The chemical problem at this site on a bacterial glyoxalase family protein was one of mixed surfaces. Strands rich in valine, methionine and other nonpolar residues lay beside a loop bearing glutamates, with polar side chains nearby. Burying nonpolar surface is generally favorable, whereas taking water from a polar or charged group is costly unless a partner replaces it.

The target sequence was: MLKKLWCNMMVADVNKAIEFYADVLGFQHVMSVPMGAEEVLFQHDRNKVLVYALIKNGDIELMLQEQKSLRENIPAFADSADISSSAVLYFEVDDLETLAARLKTQCEVVRDLHDTFYGMKEFYVKDLNGYVLGFAQPAAR

The starting binder, a nanobody (VHH), was: DVQLQASGGGSVQAGGSLRLSCVASQNISDFYLLGWYRQVPGSQRERVALIVFLLTGYAGSVEGRFTISRDNAKNSIYLQMNNLKPEDSAVYYCRAYNERAYWGQGTQVTVSS

All structures and effects on binding described here were inferred by computation, and none was observed experimentally. Residues were numbered sequentially along each chain, without an antibody numbering scheme. Each mutant was made from, and compared with, the best design so far, called the template.

## Mutant 1: Val52Tyr + Phe53Met + Thr56Phe + Tyr97Thr

Three replacements fell in the binder's CDR2 and one, at position 97, in CDR3. The starting design could not be placed reliably on the target, so the old residues had no assignable contacts. The mutant ranked lower. Its placement was just as uncertain, leaving no structural explanation, and the starting design remained the template.

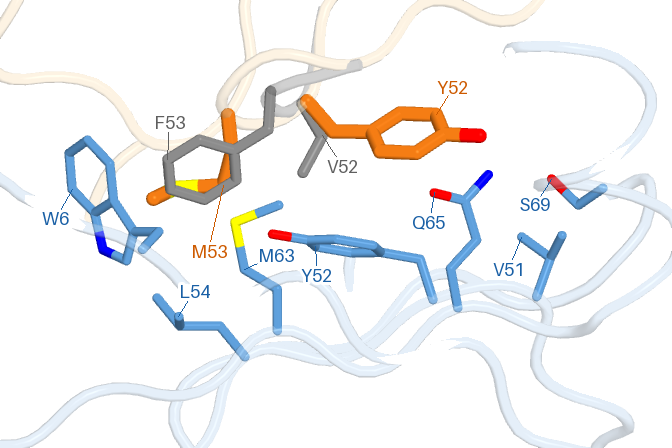
Val52Tyr and Phe53Met are shown near target Tyr52, Leu54 and Met63, with old side chains gray, new ones orange and target residues blue. Throughout, dashed lines are the polar contacts of just the one model drawn; the description keeps to bonds found in a majority of the models.

## Mutant 2: Val52Ile + Leu54Ile + Asn98Asp + Glu99Arg

Two conservative CDR2 replacements accompanied two changes of charge in CDR3, again at residues with no known contacts. This combination was predicted to improve binding and became the template.

A credible complex now emerged. Binder Ile52 rested against target Val33 and Val40, while Ile54 grazed target Asn8, Gln65 and Asn73. Arg99 lay against target Phe42, which Asp98 only brushed. Isoleucine's extra carbon may have suited the valines, and arginine can lie along an aromatic ring, but no replacement could be credited individually.

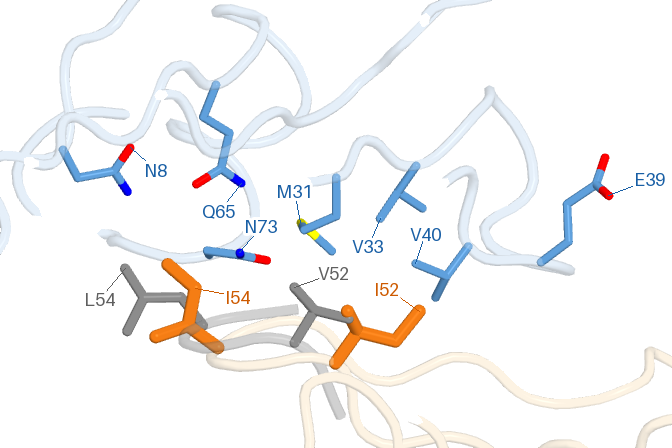
Val52Ile and Leu54Ile are shown with target Val33, Val40, Asn8, Gln65 and Asn73.

## Mutant 3: Leu33Thr + Leu50Ile + Leu55Arg + Asp98Tyr

In the template, Leu33 of CDR1 contacted target Val40. In CDR2, Leu50 lay against target Glu38 and Leu55 against target Val33 and Tyr52, while Asp98 skimmed target Phe42. Predicted affinity decreased sharply, and the mutant was dropped. No dependable binding geometry remained. Putting polar threonine and charged arginine where leucines had covered nonpolar surface was a plausible cause, although the four effects were not separable.

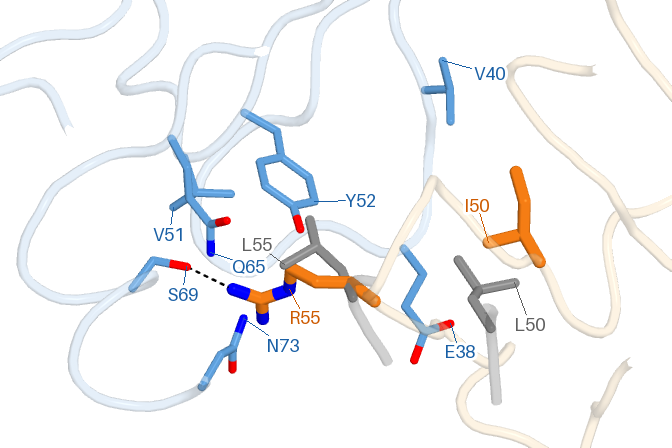
Leu55Arg and Leu50Ile are shown near target Glu38, Val40 and Tyr52.

## Mutant 4: Ile54Asn

Binder Ile54 made only glancing contact with target Asn8, Gln65 and Asn73, and asparagine offered an amide like theirs. The mutant ranked far lower, so isoleucine stayed. The complex could no longer be modelled with confidence. Such faint contacts did not explain so large a loss, but the result suggested that nonpolar bulk mattered here despite the polar neighbors.

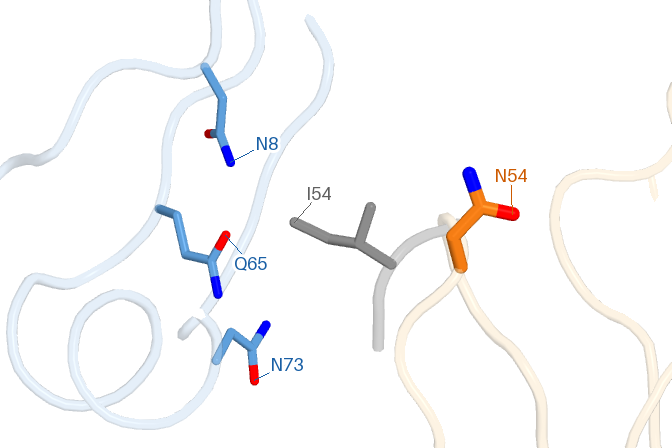
Ile54Asn is shown on the template's pose, beside target Asn8, Gln65 and Asn73.

## Mutant 5: Phe53Leu

Binder Phe53 in CDR2 sat against target Tyr52. Exchanging its ring for a branched aliphatic group was predicted to impair binding, and the template was unchanged. The mutant had no well-defined position on the target. Leucine is shorter than phenylalanine and may have lacked the reach or shape to cover the tyrosine.

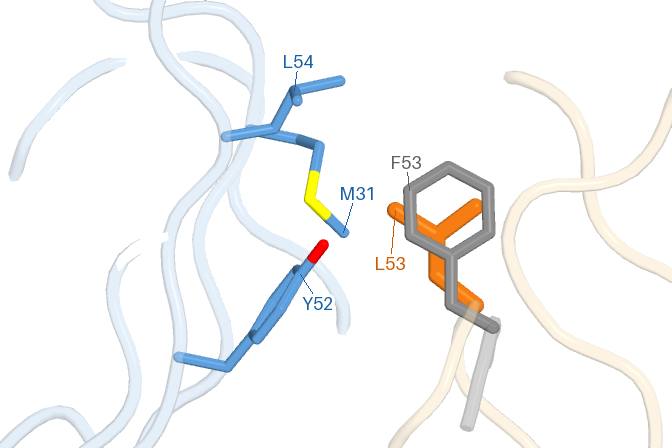
Phe53Leu is shown with target Met31, Tyr52 and Leu54.

## Mutant 6: Tyr32Asn + Phe53His + Ile54Leu + Asp98Ser

Binder Tyr32 in CDR1 covered target Met31, Phe42 and Leu54. Phe53 met target Tyr52, while Ile54 lightly touched the target's amide side chains and Asp98 its Phe42. A large decrease in predicted affinity followed, and none of the replacements was kept. The docking became uncertain. Trading two large aromatic residues for smaller, more polar ones probably weakened hydrophobic packing, though the other replacements could have contributed.

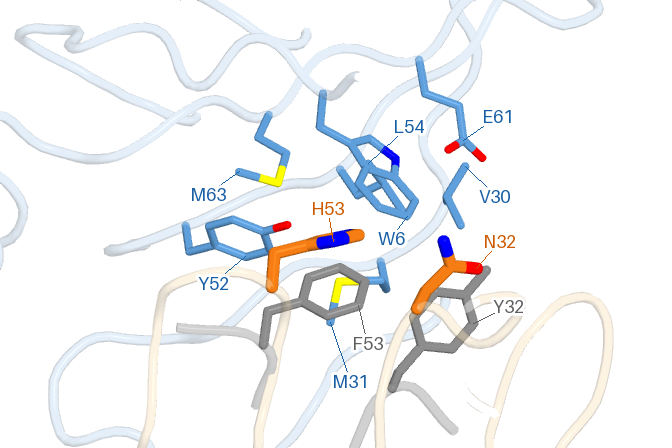
Tyr32Asn and Phe53His are shown near target Met31, Tyr52 and Leu54.

## Mutant 7: Tyr97Leu

Binder Tyr97 in CDR3 leaned on Val40 and Phe42 of the target loop. With leucine in its place, the design ranked higher and became the template. Leu97 kept the same partners, so the contacts alone did not account for the gain. A compact, wholly nonpolar side chain may have fitted them more easily, with no hydroxyl to accommodate.

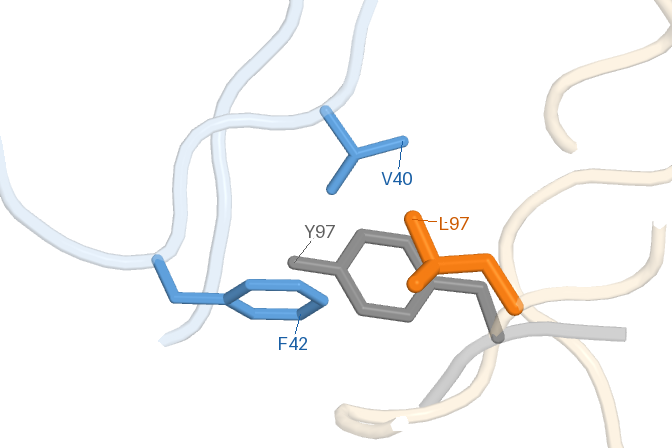
Tyr97Leu is shown with target Val40 and Phe42.

## Mutant 8: Phe53Tyr

This replacement added a hydroxyl to the binder ring that lay against target Tyr52. Predicted affinity decreased, and phenylalanine was retained. Tyr53 still touched target Tyr52 and also reached target Met63, so an added contact did not guarantee a better design. The hydroxyl may have been partly buried in nonpolar surroundings without a hydrogen-bond partner.

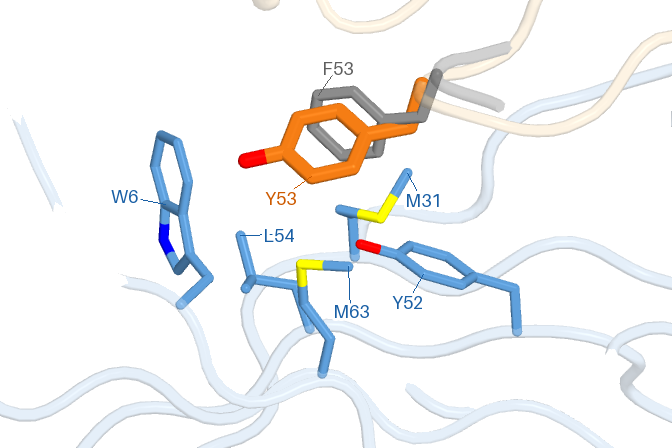
Phe53Tyr is shown with target Met31, Tyr52, Leu54 and Met63.

## Mutant 9: Ile54Glu

Glutamate introduced a negative charge where binder Ile54 had grazed target Asn8, Gln65 and Asn73. It was predicted to impair binding severely and was discarded. As with asparagine, no trustworthy complex was obtained. The neighboring amides could in principle donate hydrogen bonds, but apparently did not compensate for losing a hydrophobic side chain and desolvating a carboxylate.

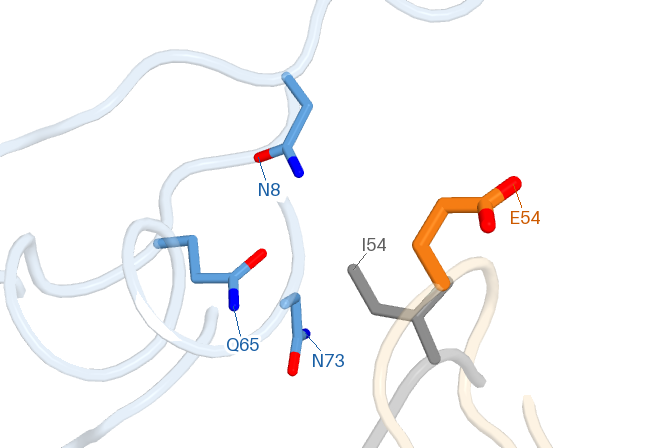
Ile54Glu is shown with target Asn8, Gln65 and Asn73.

## Mutant 10: Gly57Ser

Binder Gly57 in CDR2 came just within reach of Gly36 and Ala37 in the target loop. Serine increased predicted affinity and entered the template.

Ser57 nestled against target Ala37 and formed a hydrogen bond to its backbone. Binder Leu55 also gained contact with Ala37, while Ile52 lost contact with target Glu39. The likely benefit was that a small polar residue had found a well-placed partner, perhaps also steadying CDR2 by replacing a flexible glycine.

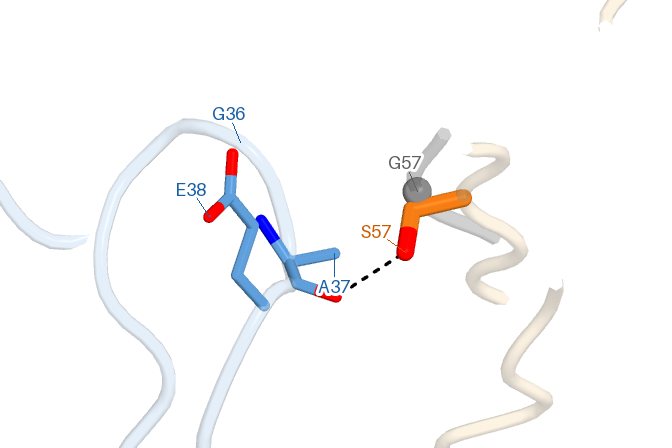
Gly57Ser is shown with target Gly36, Ala37 and Glu38.

## Mutant 11: Ile54Ala + Leu97Thr + Asp98Tyr + Arg99Tyr

Binder Ile54 still lay at the fringe of the target's amides. In CDR3, Leu97 contacted target Val40 and Phe42, Arg99 rested on Phe42, and Asp98 brushed it. This mutant ranked much lower and was not carried forward. Its orientation on the target was unresolved. Shrinking positions 54 and 97 may have removed important nonpolar bulk, but the two new tyrosines could also have been responsible.

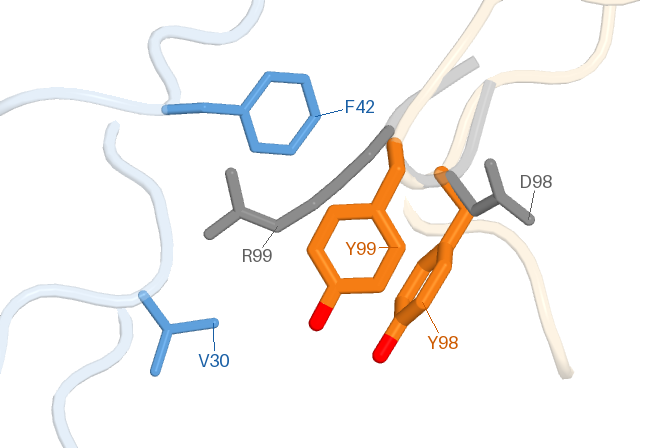
Asp98Tyr and Arg99Tyr are shown on the template's pose, near target Val30 and Phe42.

## Mutant 12: Phe53Ser + Leu55Gln + Leu97Asn + Asp98Arg

Binder Phe53 now contacted target Met31 and Tyr52, and Leu55 touched target Val33, Ala37 and Tyr52. Leu97 lay on target Val40 and Phe42, with Asp98 at the edge of Phe42. Predicted affinity decreased greatly, leaving the template in place.

The nanobody was modelled on a different surface. Ser53 touched target Leu128, Gln55 hydrogen-bonded to the backbone of target Asp127 and Leu128, and Asn97 to target Asp23. Arg98 met target Glu19 and Arg46, the latter bringing like charges together. Making three hydrophobic residues polar probably undermined the original fit, and hydrogen bonds elsewhere did not make up for it.

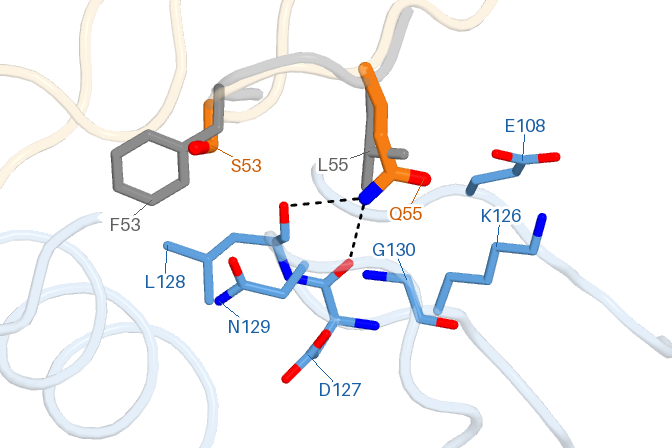
Leu55Gln and Phe53Ser are shown near target Asp127 and Leu128, with the template superimposed on the mutant's pose.

## Mutant 13: Ile28Leu + Phe53Met

Binder Ile28 in CDR1 had no persistent target contact, whereas Phe53 lay against target Met31 and Tyr52. The pair was predicted to improve binding, and both replacements joined the template.

Leu28 likewise made no lasting contact, and Met53 kept phenylalanine's partners. Long, flexible and nonpolar, methionine may have conformed to this surface better than branched leucine or a rigid ring. An indirect effect of Leu28 could not be excluded, however, and Met53 had also appeared in the lower-ranked first mutant, among different replacements.

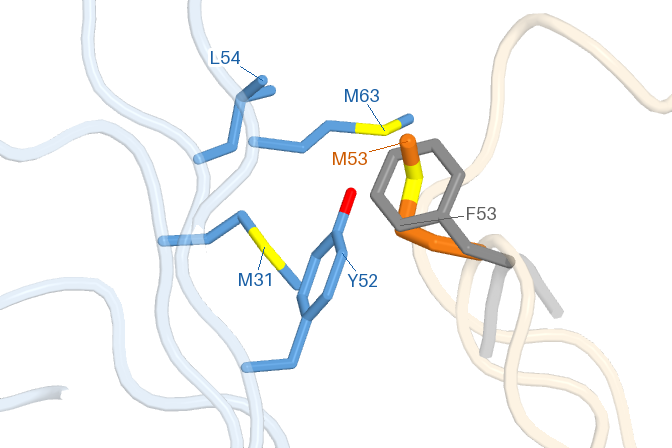
Phe53Met is shown with target Met31, Tyr52, Leu54 and Met63.

## Mutant 14: Leu28Ile + Ile54Phe + Thr56Ile + Ala101Ser

In this template, binder Ile54 had settled against target Tyr52 and Met63. Leu28, Thr56 and CDR3 residue Ala101 had no consistent target partners. Predicted affinity was essentially unchanged, so the template stood.

Phe54 took over isoleucine's contacts, and the other new residues made no stable ones. Binder Ile52 regained target Glu39, while Tyr32 lost target Val30 and Met53 lost target Met31. Position 54 thus seemed to tolerate another large hydrophobic residue, although opposing effects may have cancelled.

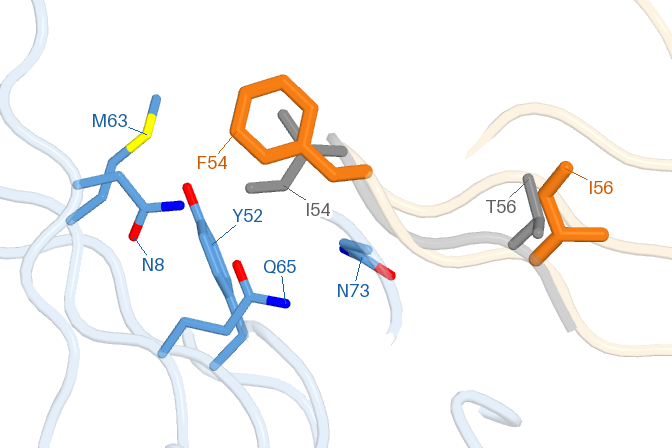
Ile54Phe and Thr56Ile are shown near target Tyr52, Met63 and Gln65.

## Mutant 15: Tyr32Gln + Ile54Leu + Leu55Ser + Asp98Glu

Binder Tyr32 spanned target Val30, Met31 and Phe42. Ile54 contacted target Tyr52 and Met63, Leu55 met target Val33 and Tyr52, and Asp98 skimmed target Phe42. The mutant ranked far below the template and was set aside. No convincing complex survived. The polar replacements at 32 and 55 were the likeliest causes, though neither was tested alone.

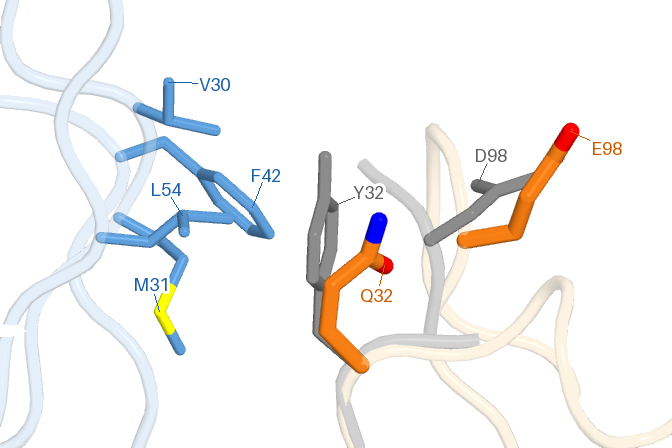
Tyr32Gln and Asp98Glu are shown on the template's pose, near target Val30, Met31 and Phe42.

## The resulting design

Mutant 13 was the best overall. It ranked far higher than the starting design, had a confidently predicted interface, and carried Ile28Leu + Val52Ile + Phe53Met + Leu54Ile + Gly57Ser + Tyr97Leu + Asn98Asp + Glu99Arg.

Its sequence was: DVQLQASGGGSVQAGGSLRLSCVASQNLSDFYLLGWYRQVPGSQRERVALIIMILTSYAGSVEGRFTISRDNAKNSIYLQMNNLKPEDSAVYYCRALDRRAYWGQGTQVTVSS

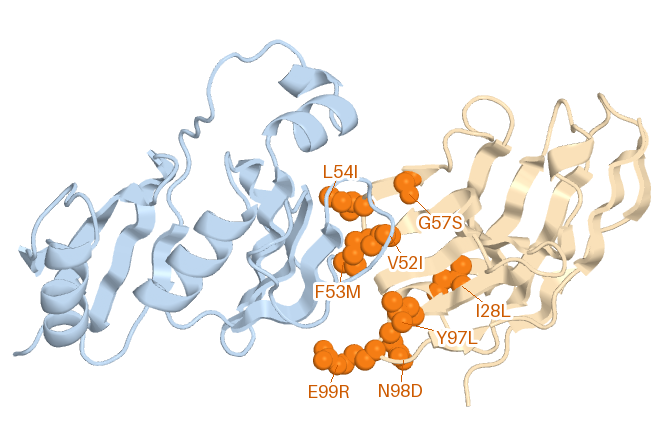
The final complex is shown with the target pale blue, the binder pale orange and side chains that differ from the start as orange spheres.

## What the predictions favored

The predictions favored a largely hydrophobic CDR2. Binder Ile52, Met53, Ile54 and Leu55 together covered target Met31, Val33, Ala37, Val40, Tyr52 and Met63. Position 53 did best with methionine or phenylalanine, and position 54 with a bulky nonpolar residue such as isoleucine or possibly phenylalanine. Aromatic Tyr32 extended the cover over target Val30, Met31 and Phe42, while Leu33, Leu97 and Arg99 gathered around target Val40 and Phe42. At 97, leucine was preferred to tyrosine.

Polar interactions lay along the target loop. Binder Ser57 hydrogen-bonded to the backbone of target Ala37, and framework Arg47, which was never varied, formed a salt bridge with target Glu38 beside binder Leu50.

The clearest replacements to avoid were asparagine or glutamate at binder position 54 and leucine or tyrosine at 53. Polar residues at 32, 33, 55 and 97 also appeared only in lower-ranked mutants, although always alongside other changes. Overall, the predictions favored keeping the nonpolar surface covered and adding polarity only where a partner lay within reach.